# Side-chain substitutions in a minibinder against a YdhG-like protein

A surface that mixes aromatic rings with lysine and arginine poses a double problem. A binder must cover the rings with nonpolar groups while offering the charged side chains suitable partners or leaving them in water. The site studied here, formed by strands and loops of a YdhG-like domain-containing protein from Bacteroidota, was of this kind. All structures and effects described below were predicted by a model, and none was checked by experiment.

Target sequence: MQNVKFQSVAEFLAFLPPDELEVVEFLRQLIYDCIPDVSEKLAYNVPYFKRHKNICFIWPASVLWGKQKTYEGVRMGFTSGHLLTDETGYLNMDGRKFVGWRDFTSIEAIDVELLQAFIYEAVVIDEELTRKRK

Starting binder sequence: MSEEELFRLIEEAFREFMEAKNSSLAVQKRLFMRLARLIKEYRRVSGEGNEYEDYLQSMFEEAAMNLPGMEPWDVDFDDLDPDDFFANN

Co-folded model of the target and the binder:
């Protein structure tokens, strides 16, 4: 990884500017509330959340991919976004095959009930995909 | 193929990819896909809790950063078939 590699989620959190930290902590809590036994681990220097497979990630814009920011706020992405029920198009896929995401600049911008529904559905998808491989 | 042989091939594939930075994009994509396939096979054989998982993920992340136009969420090893990802390249 370029620049600084965080050694822990705590170090990652300590790096963030206040506006991004607030959104990240809210999203982390929401994920743990929905999936109490989820495994949280850094990948690409940001938190990925896994049960059998990766379910979602949180990517604040200040933690760079490459040399400069390409979006504002905090990105939350679902690794199986193509399988989620998204009637309103809340998630962006931008031509990607699997990942769907949304960027939040504040807690007030989060549709909490919709995001919770995505998280619960993603857990079911994770279990279904794992069962099909076995 | 044994886990030891797969690991050796992974390290070789990574080295070949990193050495190909001045090659055409098509060559870079082909070499990246070989690395991705080998890592996927290693994970299938050795399981998610294998002792090299952090090393393999870091290697993949470094390779992805060096492939032009690649973003980290374009490839999801857990659910992604690498052949499908680059099928039209």
């Amino acid at each position: 990884m370029q620049n600084v590699k965080f050694q822990s989620v705590a170090e990652f959190l300590a790096f963030l500017p206040p506006d991004e930290l607030e959104v990240v902590e809210f999203l982390r809590q929401l994920i743990y509330d929905c999936i109490p036994d989820v495994s949280e681990k850094l990948a690409y220097n940001v938190p990925y959340f896994k049960r059998h497979k990766n379910i979602c990630f949180i990517w604040p814009a200040s933690v760079l991919w490459g040399k400069q920011k390409t979006y504002e706020g905090v990105r939350m992405g679902f690794t199986s976004g193509h399988l989620l029920t998204d009637e309103t198009g809340y998630l962006n896929m931008d031509g990607r095959k699997f990942v769907g995401w949304r960027d939040f600049t504040s807690i007030e911008a989060i549709d909490v009930e919709l995001l919770q529904a995505f998280i619960y559905e993603a857990v079911v998808i994770d279990e279904e995909l794992t069962r099909k491989r076995k | 193929m044994s886990e030891e042989e797969l690991f050796r091939l992974i390290e070789e594939a990574f080295r070949e990819f990193m050495e190909a930075k001045n090659s055409s994009l098509a060559v870079q994509k082909r070499l990246f896909m070989r690395l991705a396939r080998l890592i996927k096979e290693y994970r299938r054989v050795s399981g998610e809790g294998n002792e090299y998982e952090d090393y393999l993920q870091s290697m993949f992340e470094e390779a992805a950063m060096n492939l032009p136009g690649m973003e980290p969420w374009d490839v999801d090893f857990d659910d992604l078939d690498p052949d499908d990802f680059f099928a039209n390249n």

The 89-residue binder met the target through its third helix and the long loop after it, with one further contact from the preceding loop. Each mutant was made from the running best and compared with it. The headings give the substitutions, all of which were in the binder.

## Tyrosine in place of Glu61, valine in place of Pro72, tryptophan in place of Leu80

From the third helix, Glu61 lay against the target's Ala43 and Tyr44 and hydrogen-bonded to the Tyr44 backbone. In the long loop, Pro72 rested on target Trp59 and Trp65, and Leu80 on Phe98. This mutant was a poorer predicted binder than the starting design. It had no reliable placement on the target, so the responsible substitution could not be identified.

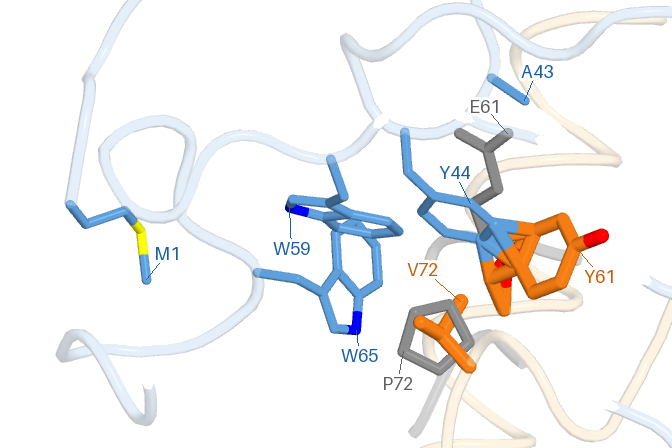
Binder substitutions Tyr61 and Val72 near target Ala43, Tyr44, Trp59 and Trp65, with old side chains gray, new ones orange and target residues blue. Only one of the repeated predictions is pictured each time, with dashes for its possible hydrogen bonds; the text follows the consensus of the predictions, so the two can differ.

## Aspartate in place of Glu48, glutamate in place of Asp79

Glu48, ahead of the third helix, formed a salt bridge with target Lys50, and Asp79, in the long loop, formed one with target Lys53. The prediction was essentially unchanged, and the starting design stayed. Glu79 kept its bridge, the shorter Asp48 found no lasting partner, and binder Asp54 lost its bridge to target Lys41. These ion pairs apparently contributed little.

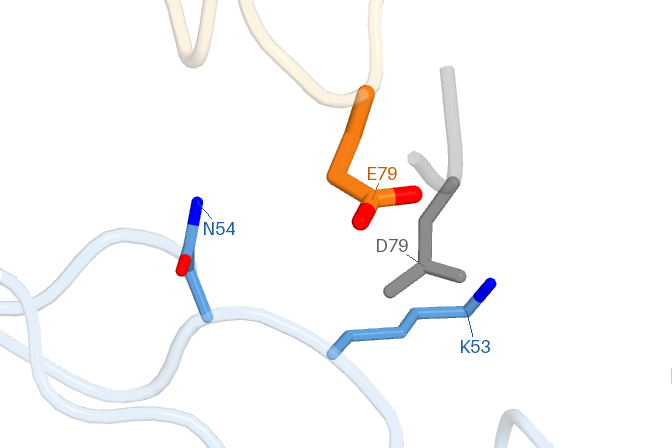
Glutamate in place of Asp79 near target Lys53 and Asn54, with the old binder laid onto the new pose.

## Tyrosine in place of Met65, asparagine in place of Asp84

The helical Met65 touched the target's Met1 and Trp65, while Asp84 in the loop paired with target Lys97. The mutant came out far ahead in the prediction and became the running best. Binder Tyr65 kept the methionine's contacts and added target Gln2. Asn84 hydrogen-bonded to Lys97 and lay against target Phe98. A broad ring may have covered the tryptophan better, and a neutral amide may have suited the phenylalanine, but the two effects could not be separated.

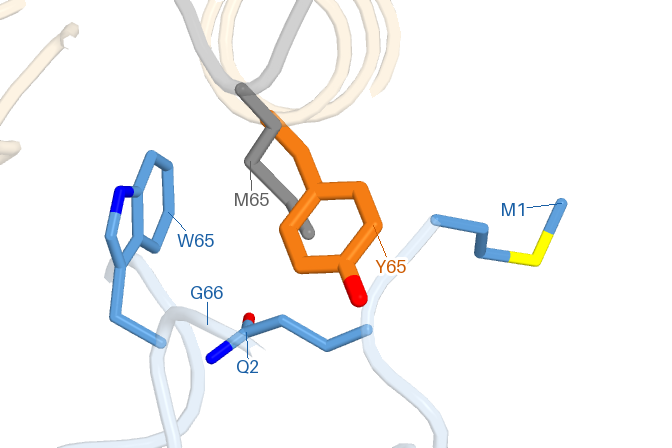
Tyrosine in place of Met65 among target Met1, Gln2, Trp65 and Gly66.

## Histidine in place of Phe60, methionine in place of Ala87

Phe60, on the helix, now only grazed target Tyr44, and Ala87, near the chain's end, only grazed target Lys97. Together the substitutions gave a much poorer predicted binder. His60 remained marginal and Met87 reached target Arg96, but the binder's Val75 and Asp78 lost backbone hydrogen bonds to the target. The added contact may have come at the cost of the loop's fit.

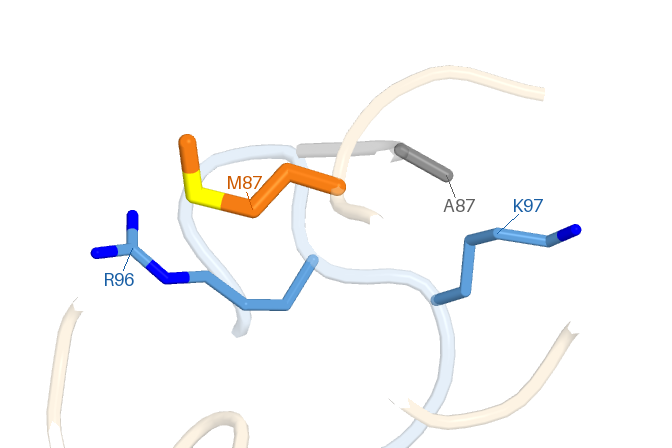
Methionine in place of Ala87 near target Arg96 and Lys97.

## Aspartate in place of Glu48, leucine in place of Asn84, tyrosine in place of Ala87

In the running best, Glu48 paired with target Lys53, Asn84 met target Lys97 and Phe98, and Ala87 brushed Lys97. This mutant came out behind in the prediction. Tyr87 leaned on Lys97, and Leu84 kept Phe98 but could not form the amide's hydrogen bond. Asp48 again lacked a partner. Since an earlier mutant had tolerated Asp48, the substitutions near Lys97 were the likelier cause.

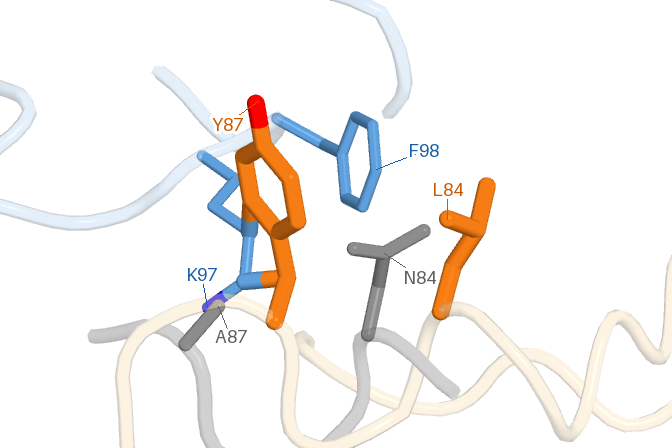
Binder substitutions Leu84 and Tyr87 beside target Lys97 and Phe98.

## Tyrosine in place of both Pro72 and Asp74

Pro72 sat among the target's Tyr44, Trp59 and Trp65, and Asp74 formed a salt bridge with target Arg96. The prediction put the mutant far behind. The binder shifted, leaving Tyr72 without a steady contact and Tyr74 just brushing Trp65, while binder Trp73 left target Phe57 and Trp59. The large rings probably could not replace a compact proline and a charged partner for arginine.

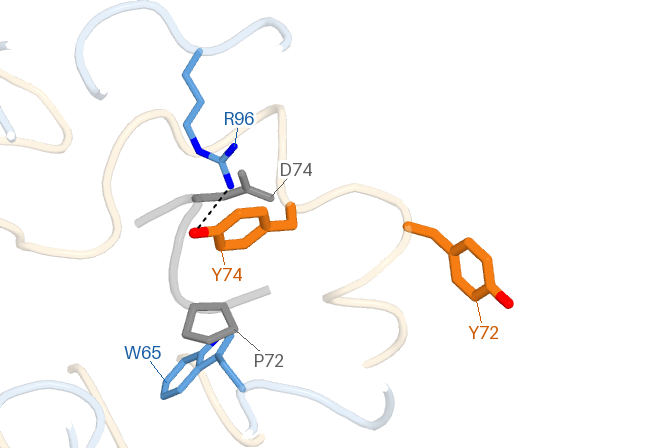
Binder substitutions Tyr72 and Tyr74 with target Trp65 and Arg96, the old binder laid onto the new pose.

## Valine in place of Glu61, methionine in place of Pro72

Glu61 bonded to the backbone of target Tyr44, and Pro72 nestled in the target's aromatic cluster. A much poorer predicted binder resulted. The model found no dependable pose. Valine cannot hydrogen-bond through its side chain and methionine lacks proline's rigidity, so either loss might have been responsible.

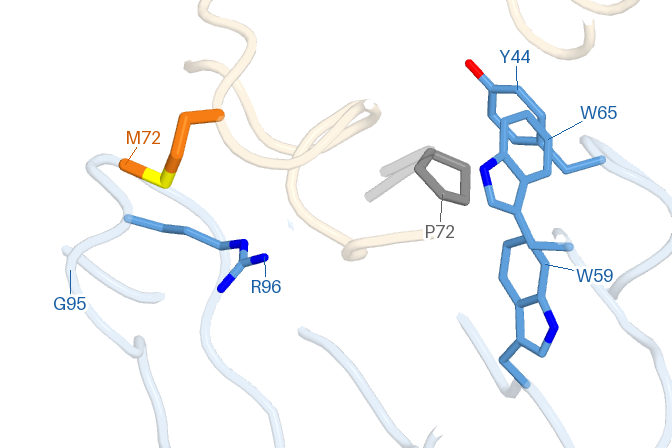
Methionine in place of Pro72 near target Tyr44, Trp59 and Trp65, with the mutant laid onto the earlier pose.

## Isoleucine in place of Glu71, arginine in place of Ala87

Both loop residues were peripheral, Glu71 skimming target Trp65 and Arg96, and Ala87 skimming target Lys97. The mutant was a poorer predicted binder. Ile71 settled against Arg96, but binder Trp73 lost that contact, and Arg87 scarcely reached the same arginine. Removing an acid and adding a base beside a positive patch may have been unfavorable.

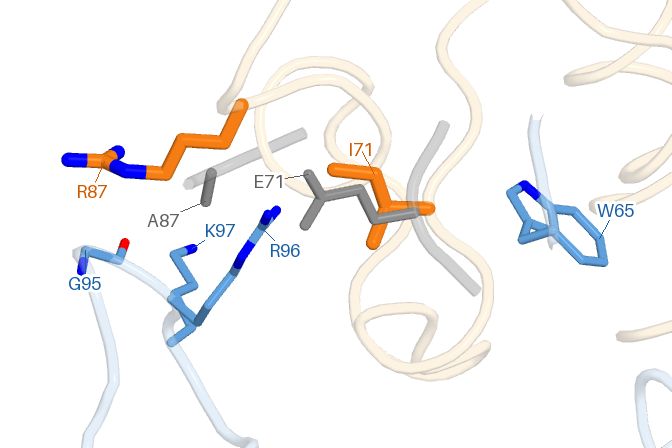
Binder substitutions Ile71 and Arg87 near target Trp65, Arg96 and Lys97.

## Aspartate in place of Glu61, serine in place of Asn84

Glu61 hydrogen-bonded to the backbone of target Tyr44, and Asn84 to target Lys97. With both side chains shortened, the design came out far behind in the prediction. Its position on the target was uncertain. Aspartate preserved the charge, which suggested that reach mattered at position 61, although Ser84 could also have been responsible.

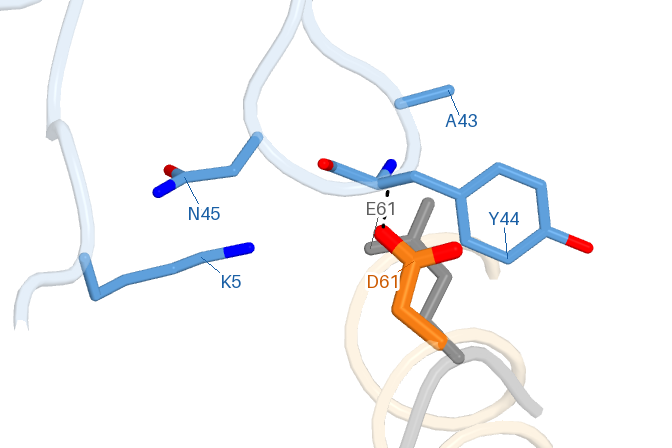
Aspartate in place of Glu61 near target Lys5, Ala43 and Tyr44.

## Alanine in place of both Ser58 and Pro72

The helical Ser58 lightly touched target Lys5, whereas Pro72 lay against target Tyr44, Trp59 and Trp65. This was a far poorer predicted binder. Ala58 made no lasting contact. Ala72 still met the same rings, yet the binder's Val75, Asp76 and Asp78 lost target contacts. Proline restricts backbone rotation and may therefore have been shaping the loop beyond it.

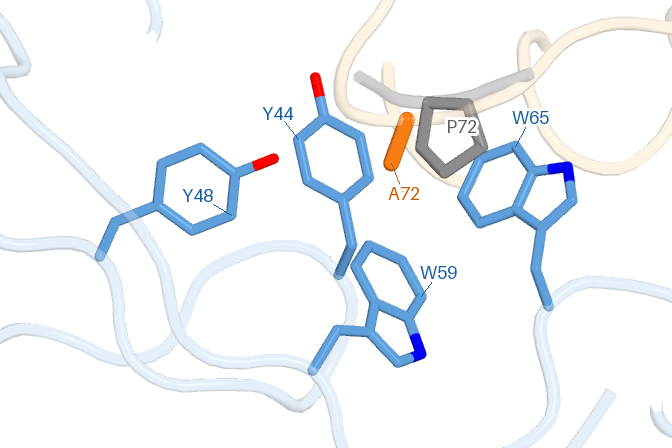
Alanine in place of Pro72 among target Tyr44, Tyr48, Trp59 and Trp65.

## Asparagine in place of Asp79

By this stage Asp79 had only slight contact with target Lys53 and Arg133. The mutant drew level in the prediction and was not kept. Asn79 still grazed Arg133, and binder Asn84 gained packing against target Lys97. A negative charge at position 79 appeared dispensable.

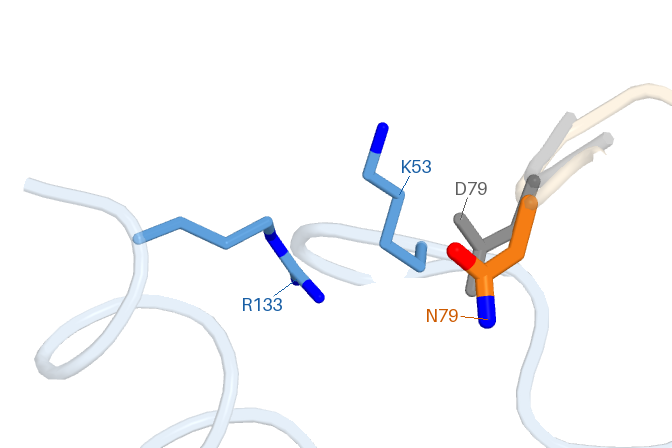
Asparagine in place of Asp79 near target Lys53 and Arg133.

## Tyrosine in place of both Phe60 and Asn66

These helical residues sat at the margin, Phe60 near target Tyr44 and Asn66 near target Met1. The pair left the design far behind in the prediction. Tyr60 stayed marginal and Tyr66 found no steady partner, while binder Tyr65 lost target Gln2 and binder Asp74 packed less against target Arg96. These modest changes did not explain so large a decline.

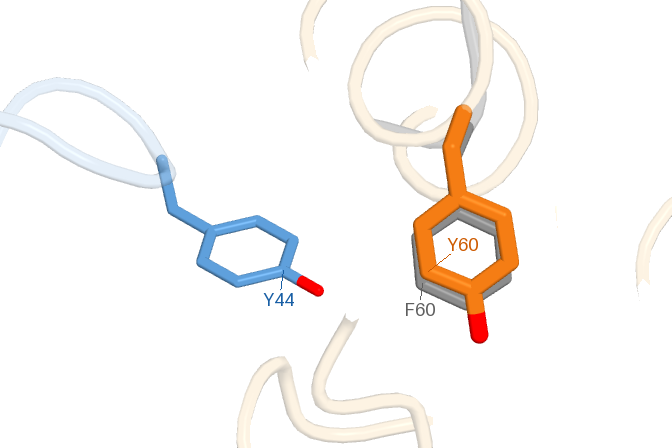
Tyrosine in place of Phe60 beside target Tyr44.

## Glutamate in place of Ala64, serine in place of Val75

Ala64, on the helix, faced target Trp65, and the backbone of Val75, in the loop, hydrogen-bonded to target Tyr44. The mutant proved a much poorer predicted binder. No convincing complex emerged. A carboxylate pressed against aromatic rings would be costly to strip of water, and serine may have loosened the loop.

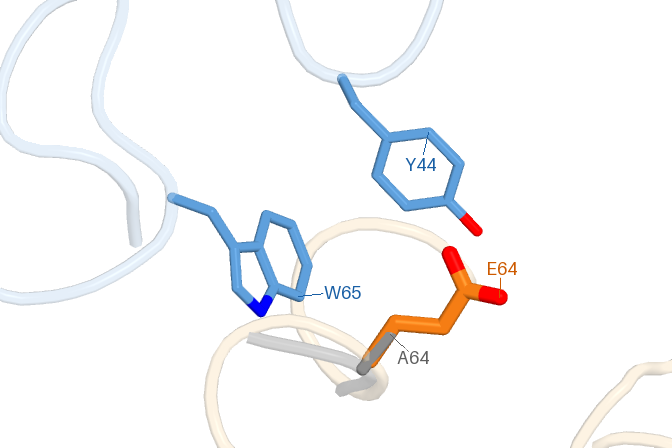
Glutamate in place of Ala64 near target Tyr44 and Trp65, with the mutant laid onto the earlier pose.

## Valine in place of Ala64, asparagine in place of Asp79, glutamine in place of Asn89

Ala64 touched target Trp65, Asp79 brushed target Lys53 and Arg133, and the terminal Asn89 brushed target Asp94. This combination came out ahead in the prediction and became the running best. Val64 spanned target Tyr44 and Trp65, although binder Met70 lost its backbone bond to Trp65. Asn79 alone had made no difference and Gln89 had no steady contact, so extra nonpolar bulk at position 64 was the likeliest explanation.

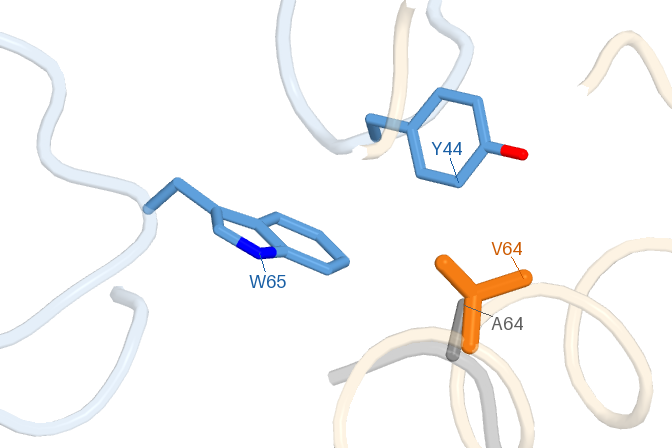
Valine in place of Ala64 beside target Tyr44 and Trp65.

## Threonine in place of Val75, glutamate in place of Asp83

Val75 bonded to target Tyr44 through its backbone, and Asp83, later in the loop, had no stable partner. The mutant was a better predicted binder and was carried forward. Thr75 hydrogen-bonded to Tyr44 through its side chain, while Glu83 remained free. Target Trp65 gained contact with binder Glu61 and lost it with Val64. Threonine plausibly helped by adding a hydroxyl while keeping valine's branched shape, though it was not tried alone.

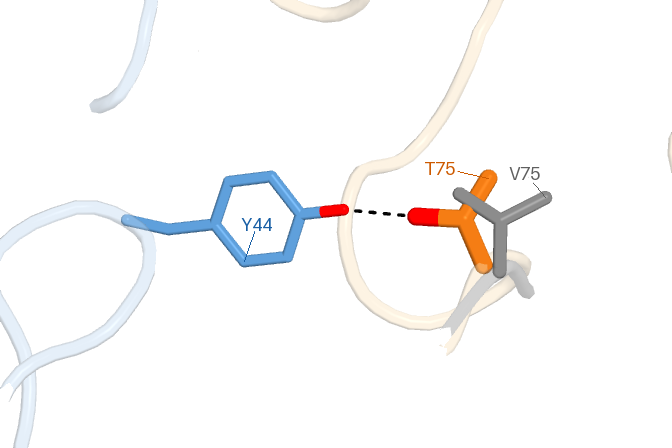
Threonine in place of Val75 beside target Tyr44.

## Tryptophan in place of both Glu61 and Leu67, aspartate in place of Asn84

Glu61 now paired with target Lys5 and contacted Ala43, Tyr44 and Trp65. Just past the helix, the Leu67 backbone bonded to target Lys67, while Asn84 met target Lys97 and Phe98. In the prediction, this mutant fell far behind. As with every earlier replacement of Glu61, no trustworthy pose was found. Losing that glutamate's network was a plausible cause, though the other substitutions may have contributed.

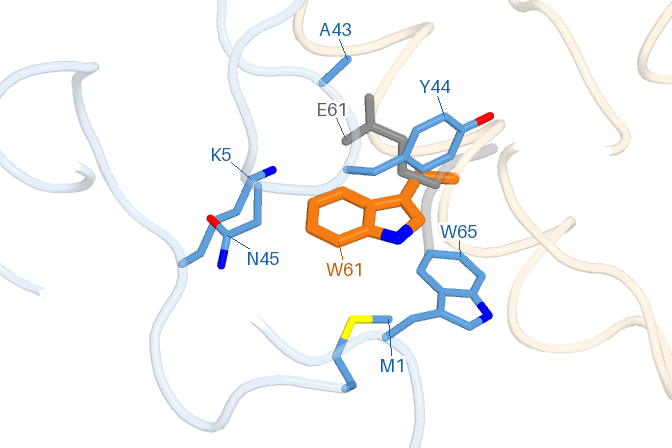
Tryptophan in place of Glu61 near target Lys5, Ala43, Tyr44 and Trp65.

## Leucine in place of Met70

The loop residue Met70 hydrogen-bonded through its backbone to target Lys67. This single substitution gave a better predicted binder, which became the running best. Leu70 retained the bond, and binder Pro72 gained contact with Lys67. The less flexible leucine may have steadied the loop, an indirect effect that the contacts could not confirm.

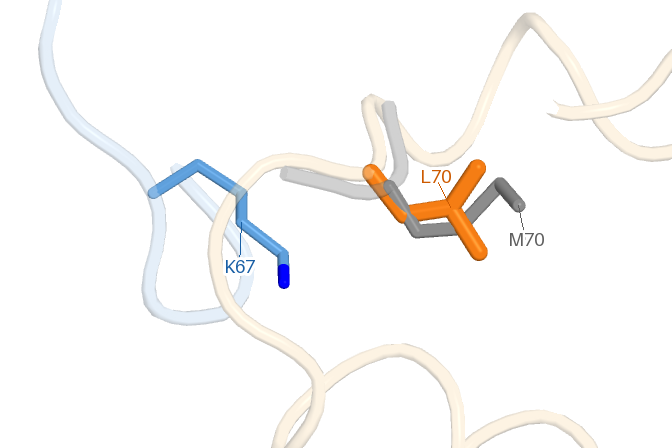
Leucine in place of Met70 near target Lys67.

## Arginine in place of Asn79

Asn79 no longer had any regular contact with the target. The mutant came out far behind in the prediction. Arg79 only skimmed target Thr79 and Ser80, but the binder's Glu61 lost target Trp65 and its Val64 lost a backbone bond to target Lys67. Binder Trp73 gained packing on target Arg96 and Val99 without compensating. Since acids and an amide had been tolerated here, a long cation near the target's basic residues may have disturbed the fit.

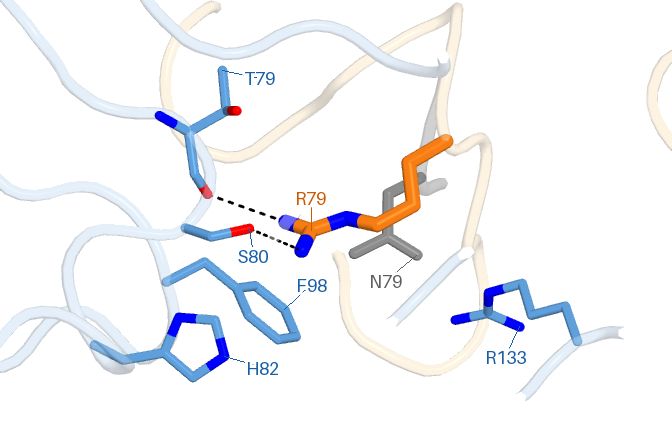
Arginine in place of Asn79 near target Thr79, Ser80 and Arg133.

## Aspartate in place of Tyr65, tyrosine in place of Leu67, tryptophan in place of Pro72

Binder Tyr65 covered target Trp65 and Gly66 and, like Leu67, bonded through its backbone to target Lys67. Pro72 occupied the adjacent aromatic cluster. The result was a much poorer predicted binder. The model could not place it with any certainty. A charge beside the tryptophan, or excess bulk in the loop, could each have disrupted the interface.

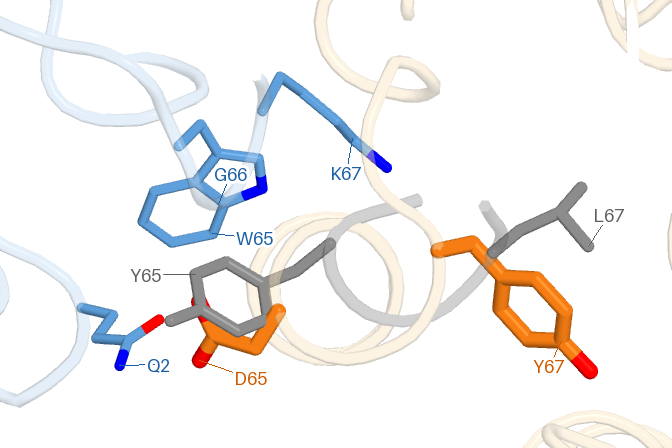
Binder substitutions Asp65 and Tyr67 near target Trp65, Gly66 and Lys67, with the mutant laid onto the earlier pose.

## The resulting design

The best design overall was the mutant that introduced Leu70. It also carried Val64, Tyr65, Thr75, Asn79, Glu83, Asn84 and Gln89, and was a far better predicted binder than the start, with a well-defined modelled interface.

Final binder sequence: MSEEELFRLIEEAFREFMEAKNSSLAVQKRLFMRLARLIKEYRRVSGEGNEYEDYLQSMFEEAVYNLPGLEPWDTDFDNLDPENFFANQ

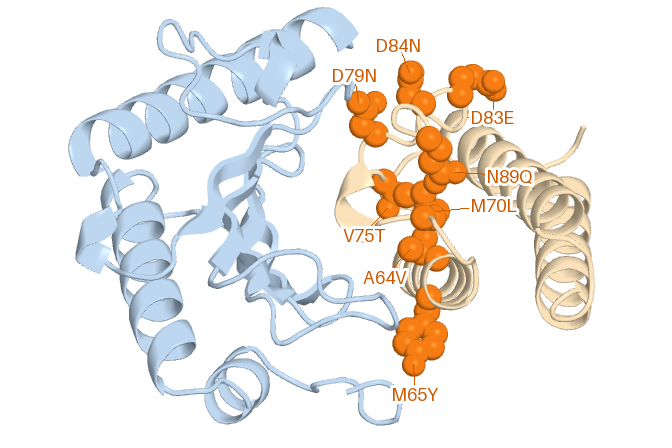
The final complex, with the target pale blue, the binder pale orange and side chains that differ from the start as orange spheres.

## What the predictions favored at this site

The predictions favored close cover of the target's Tyr44, Trp59 and Trp65. The binder supplied it with a modest nonpolar side chain at 64, an aromatic ring at 65 and proline at 72. Its Trp73, never varied, rested on target Phe57, Trp59 and Tyr71. Glutamate at 61 reached target Lys5 and the Tyr44 backbone, threonine at 75 bonded to Tyr44, and leucine at 70 belonged to a stretch of backbone that held target Lys67.

Around this core, binder Asp74 paired with target Arg96, Asp78 engaged target Lys50, Lys53 and Asn54, and a neutral amide at 84 lay against target Lys97. Charge was not needed at 79, but arginine there was unfavorable.

The predictions argued against replacing the binder's Glu61 or Pro72, placing acids against the aromatic cluster at 64 or 65, and adding bulk at marginal positions such as 66 and 87. These last cautions were provisional, since each rested on mutants carrying several substitutions.